Tuning a nanobody against a DUF55 protein

The target is a DUF55-domain-containing protein from the fungus Rhizophagus, or possibly one domain of it. The site spans strands, helices and loops, including both ends of the chain.

The target sequence: MKFWIGVVSNDHVKIGIKEGFAQFGHGKLSPIKRLGNGDIIIYYSPREEMNVKSLAIKGFTAIGVVEGKIPYNPPGPARVKVKYLKTKKYLHIHDVLDNLTFIKNKKRWGILFRRSLFEINKQDFMLILKNMVDEEIYKQFE

The starting binder, a nanobody: DVQLQASGGGSVQAGGSLRLSCVASQNIDDFILMGWYRQVPGSQRERVALIAGDSADYAGSVEGRFTISRDNAKNSIYLQMNNLKPEDSAVYYCRALLETSYWGQGTQVTVSS

This is the structural model for those sequences.
Amino acid sequence: MKFWIGVVSNDHVKIGIKEGFAQFGHGKLSPIKRLGNGDIIIYYSPREEMNVKSLAIKGFTAIGVVEGKIPYNPPGPARVKVKYLKTKKYLHIHDVLDNLTFIKNKKRWGILFRRSLFEINKQDFMLILKNMVDEEIYKQFE
Amino acid sequence: DVQLQASGGGSVQAGGSLRLSCVASQNIDDFILMGWYRQVPGSQRERVALIAGDSADYAGSVEGRFTISRDNAKNSIYLQMNNLKPEDSAVYYCRALLETSYWGQGTQVTVSS
Repeated sequence: MKFWIGVVSNDHVKIGIKEGFAQFGHGKLSPIKRLGNGDIIIYYSPREEMNVKSLAIKGFTAIGVVEGKIPYNPPGPARVKVKYLKTKKYLHIHDVLDNLTFIKNKKRWGILFRRSLFEINKQDFMLILKNMVDEEIYKQFE
Repeated sequence: DVQLQASGGGSVQAGGSLRLSCVASQNIDDFILMGWYRQVPGSQRERVALIAGDSADYAGSVEGRFTISRDNAKNSIYLQMNNLKPEDSAVYYCRALLETSYWGQGTQVTVSS
């Protein structure tokens, strides 16, 4: 079981939750190939929309479990099926910045989120999860 | 309504093996994840193993000794427990996450020295 952060605007996260999928890098295939069935994805959203004038979010907005692959039909986007956990809130990055082990340079943390999809360890996943879900869901992983 | 039935518990000597089974009342592909938990009297239930799709996660105390698996055709998950120790003695519960958590009945595992 691997744990991933995917960087997606929050409007696209909402569509993915509603329709039960994930896509990254504007629908590129290469991020999807890295995901295993049963891996966990955490969304980080820099903004509400891709437009730089839209509302800044700078936080984690959803968590889901990869269920399987969707047949890839170019020129359409590459996608995976995802079952999303029920979350109680978004988690602003500054609320956990000092405790995330994958953030080694706290002054330049934003550069890490220019990647569309990257792996994290279980410790960092558990910290994010604890702040976003009810205790019942958190305890399943503890 | 979701029903889970756990079985396969028993008594073994230290170093022995047991296989637990959990049969779901519906297709296990419907669940977000499933897992095994254990509880000794007076303690909280603790996670033993989780399974989602082809991925598994284990508590550190059982890693390398226990293996979780699934059989979609039988709507079942399993826990293969090898090299059992007295501290593995507990009631074992299966759990499935959908909109909420569903719990199976416990099955007793007793490991004697």

Numbering runs sequentially along each chain, without an antibody scheme. All structures and binding changes here come from computation, and none from lab measurement.

At the start, the binder's CDR1 loop lies along target V65, K83 and L85 and reaches F141. CDR2 meets M1, N37 and G38, while CDR3 and the framework gather around the target's tail, from E136 to E142. Each candidate modifies the baseline, meaning the best design so far, and every replacement is in the binder.

The first candidate combines L33R and R95Y. L33 rests on target Q140 and F141, while R95 touches Q140 and hydrogen-bonds to the E136 backbone. Put simply, the pair is predicted to make the binder stick far less tightly. No reliable pose emerges. A charge beside the phenylalanine ring may be costly, though either replacement could be responsible.

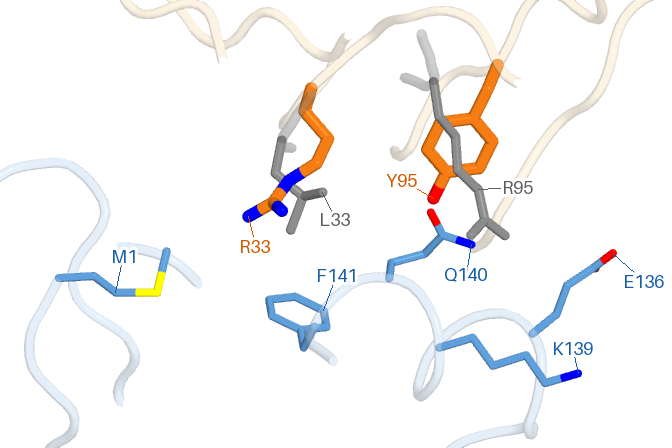
L33R and R95Y near target E136, Q140 and F141, with old side chains gray, new ones orange and target residues blue. Dashes in these pictures mark polar contacts in a single prediction; a bond that most other predictions lack is treated as absent in the text.

Next come G53V and S55A in CDR2. G53 only grazes target N37 and G38, and S55 sits against M1 and G38 with a hydrogen bond to the N37 backbone. Modeling suggests that the binder gains affinity, and both replacements enter the baseline. V53 packs against N37, G38 and E67, and A55 keeps M1 and G38, although binder F31 loses its backbone bond to K83. Valine plausibly fills space that glycine leaves empty, but the credit belongs to the pair.

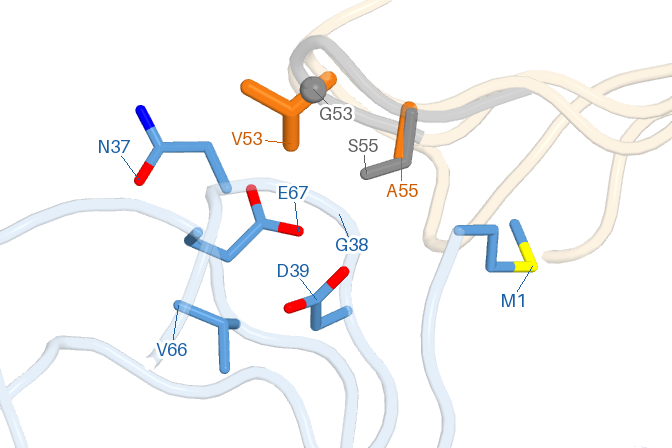
G53V and S55A beside target M1, N37, G38 and E67.

L50Q arrives with S101N. L50 lies against target Q140 and F141, and S101 hydrogen-bonds to Q140 and the E136 backbone. Predicted affinity falls sharply relative to the baseline. The model cannot place this binder with confidence, so neither polar amide can be singled out.

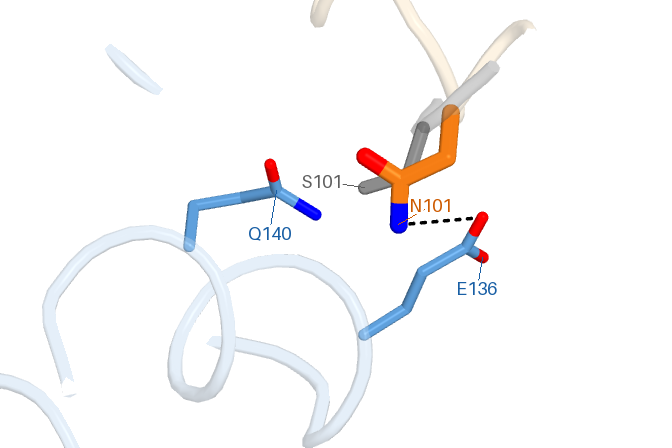
S101N beside target E136 and Q140.

Another candidate pairs I32M with A52G. I32 nestles against target V65, K83 and L85, and A52 against G38. This variant should bind far less tightly than the baseline. It has no dependable pose, perhaps because both replacements add flexibility where compact side chains fit.

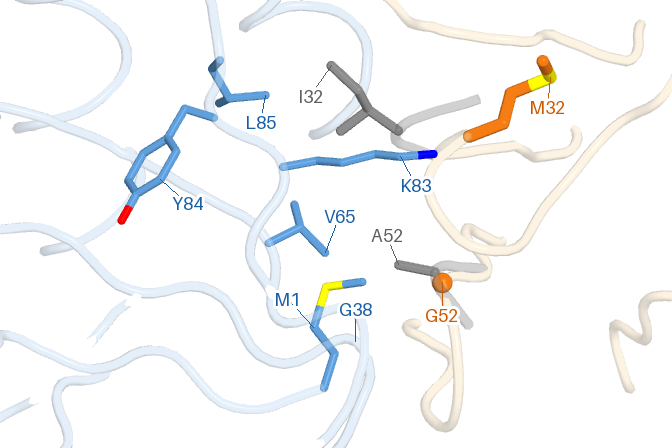
I32M and A52G, laid onto the earlier pose, near target G38, V65, K83 and L85.

D30K and D57L each remove an acid. D30 bonds to target K83 through its backbone, while D57 touches M1 and forms a salt bridge with K122. The computed outcome is a more stable complex, and both are carried forward. K30 hardly reaches K83, whereas L57 packs on M1 and F141. Binder R47 also takes over from Y37 in bonding to the Q140 backbone. Nonpolar packing at 57 may be worth more than the salt bridge, though D30K could contribute.

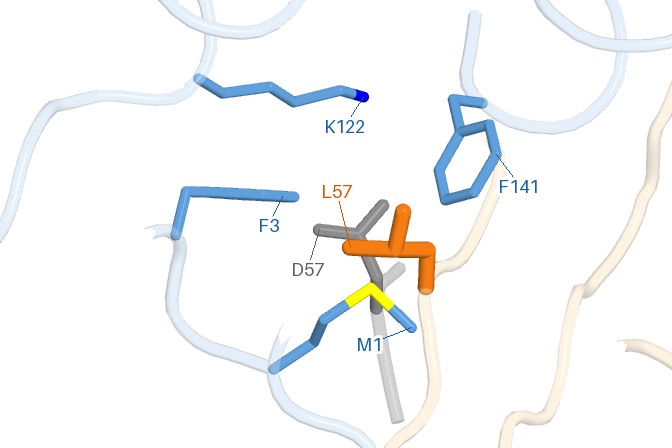
D57L among target M1, F3, K122 and F141.

L50Y enlarges the leucine lying on target Q140 and F141. Judged against the baseline, its modeled hold is looser. Y50 touches M1 and F141 and hydrogen-bonds to the F141 backbone, but gives up Q140, and nearby contacts rearrange. The ring may be too bulky here, even with its new bond.

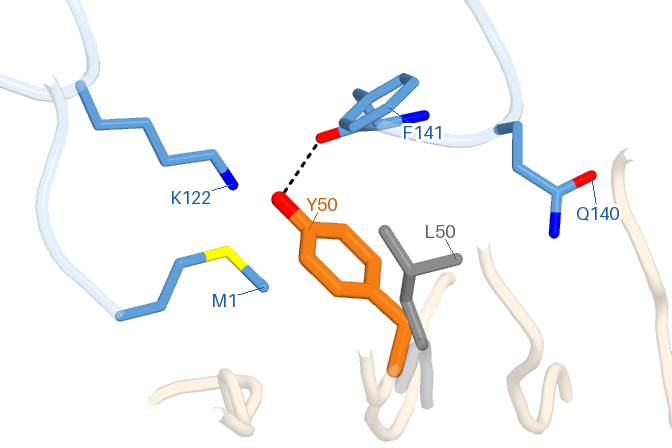
L50Y near target M1, Q140 and F141.

L33F and L57Y put rings in place of two leucines that touch target F141, with L57 also on M1. In short, the binder is expected to stick much less tightly. No trustworthy pose results, and crowding around F141 is one possible cause.

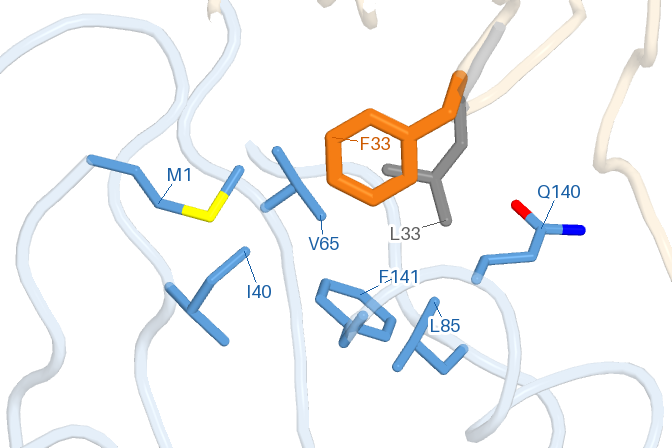
L33F near target V65, L85, Q140 and F141.

K30Y and L33Q replace a lysine that brushes target K83 and the leucine on F141. Modeling points to a large loss of affinity. The binder adopts a different pose, with Y30 against target K89 and backbone-bonded to Y90, and Q33 bonded to target E48 and touching target L55. Losing the nonpolar contact with F141 may release the original site.

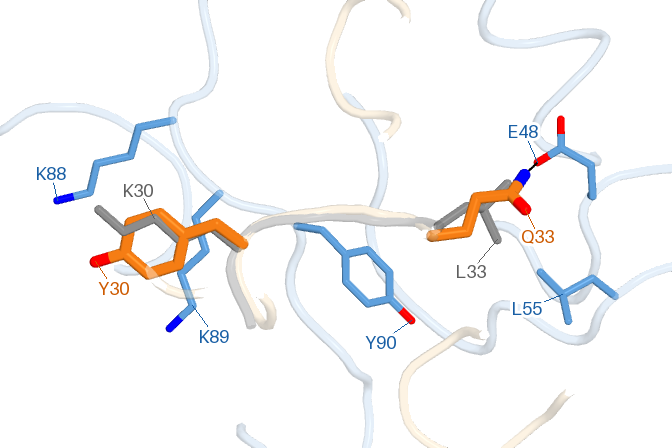
K30Y and L33Q near target E48, L55, K89 and Y90, with the old binder laid onto the new pose.

A55L lengthens the alanine tucked against target M1 and G38. Computed affinity drops steeply from the baseline. The placement becomes uncertain, suggesting that a spot which accepts serine or alanine handles a larger side chain poorly.

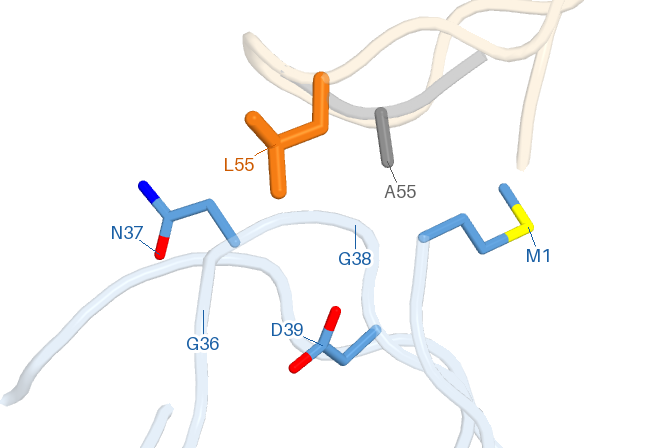
A55L beside target M1, N37 and G38.

L33Y with L57A enlarges one leucine on target F141 and trims the other, which also contacts M1. The variant should bind much more weakly than the baseline. No convincing pose is found. Extra bulk at 33, lost packing at 57, or both could explain it.

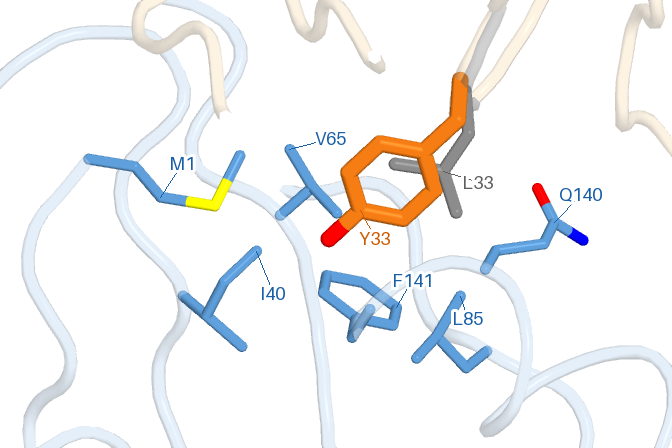
L33Y, laid onto the earlier pose, near target V65, L85 and F141.

V53G and S101A both shorten side chains. V53 contacts target N37, G38 and E67, while S101 now only skims E136 and Q140. The predicted result is a less stable complex. G53 makes faint contact, A101 touches E136 and bonds to it through its backbone, and binder L57 loses M1. This fits a useful role for valine without isolating it.

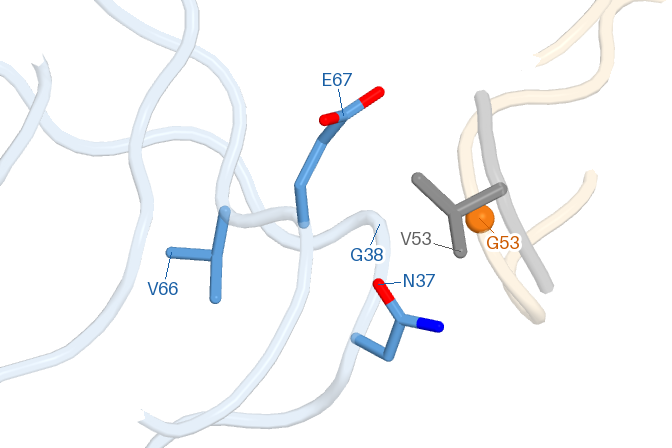
V53G beside target N37, G38 and E67.

L33W alone swaps the leucine on target F141 for the largest side chain. Against the baseline, its predicted grip is far looser. The model settles on no firm pose. With nothing else changed, this is the clearest sign that position 33 probably has little spare room.

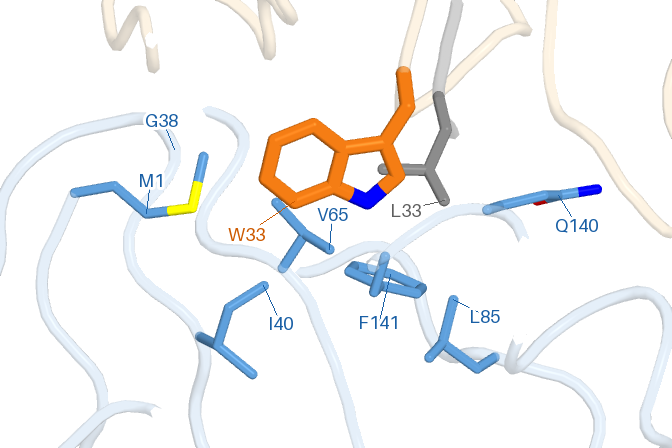
L33W among target I40, V65, L85 and F141.

L50P comes with S101E. L50 packs against target Q140 and F141, and S101 lightly touches E136 and Q140. Put simply, this binder is predicted to stick about as tightly as before, and the baseline stands. P50 scarcely meets Q140, and E101 lies against E136 despite their like charges. Binder Y37 and R47 regain packing on Q140 and F141 respectively, which may compensate.

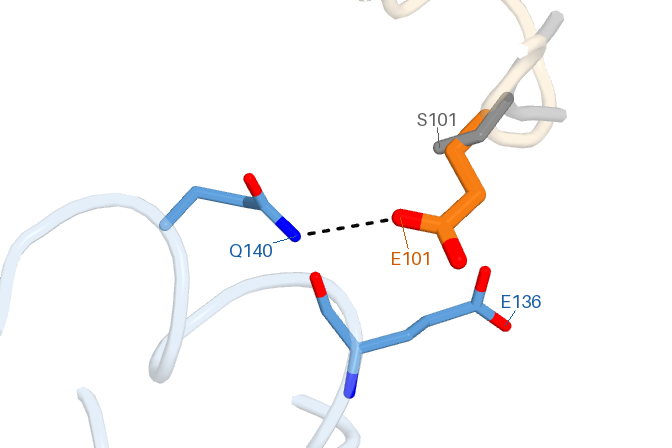
S101E next to target E136 and Q140.

A55L is now paired with R95L. A55 touches target M1 and G38, and R95 holds Q140 and the E136 backbone. Modeling suggests that the binder loses a great deal of affinity. Both leucines keep the old packing partners, but the bond from 95 to E136 disappears, binder L50 leaves Q140 and F141, and V53 leaves N37. Since A55L fares badly alone, R95L need not be at fault.

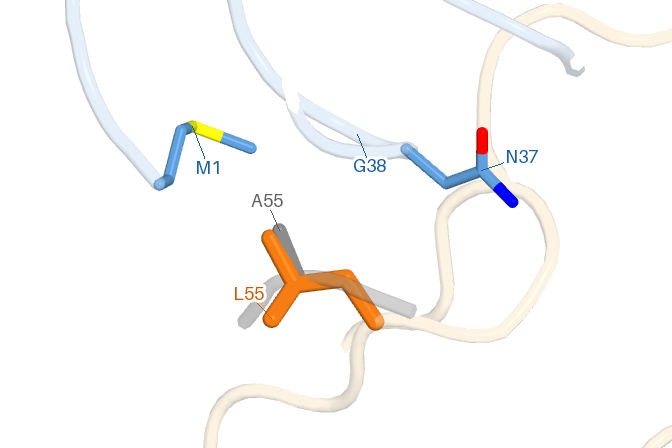
A55L against target M1, N37 and G38.

R95G removes the side chain that touches target Q140 and bonds to the E136 backbone. Predicted affinity rises over the baseline, and the replacement is kept. G95 makes no lasting target contact. Elsewhere, binder I32 gains E67, Y37 bonds to the Q140 backbone and R47 packs on F141, while a few other contacts lapse. Removing arginine may let the binder settle differently, but the contacts do not fully explain the gain.

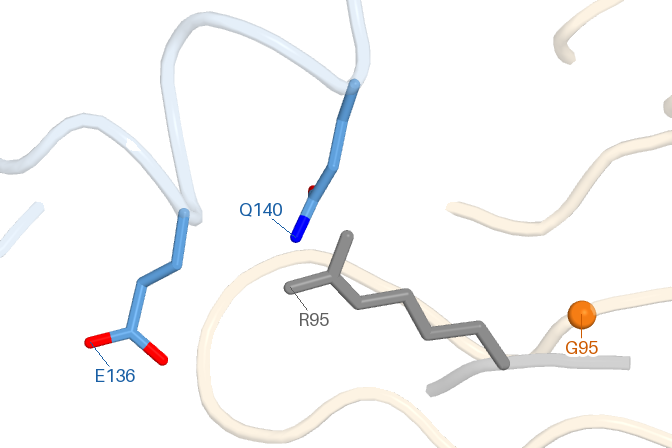
R95G near target E136 and Q140.

This candidate is the best overall, carrying D30K, G53V, S55A, D57L and R95G. Its interface is confidently modeled, and it is predicted to bind far better than the start.

The final sequence: DVQLQASGGGSVQAGGSLRLSCVASQNIDKFILMGWYRQVPGSQRERVALIAVDAALYAGSVEGRFTISRDNAKNSIYLQMNNLKPEDSAVYYCGALLETSYWGQGTQVTVSS

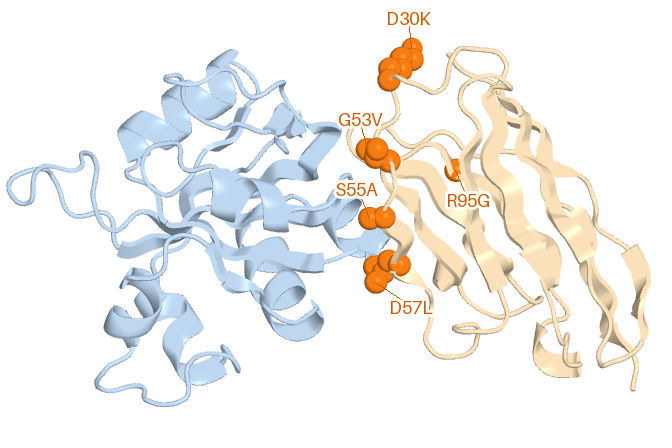
The final complex, with the target pale blue, the binder pale orange and side chains that differ from the start as orange spheres.

The predictions favor snug, medium-sized nonpolar side chains at this site. Binder L33, L50 and L98 gather on target F141, I32 covers V65, E67 and K83, V53 lies over N37, G38 and E67, and L57 meets M1, F3 and K122. Binder positions 52 and 55, against target G38, suit alanine, and 95 does best as glycine. Hydrogen bonds complete the fit, from binder Y37, R47 and S101 to the target's tail, and from CDR2 to N37 and M1.

The predictions argue against tryptophan at 33, tyrosine at 50 and leucine at 55. Every other replacement of L33 also fares badly, though always with a second change, so leucine is the safest choice there. Positions 50 and 101 show some latitude, accepting proline and glutamate together, and the salt bridge to target K122 appears dispensable.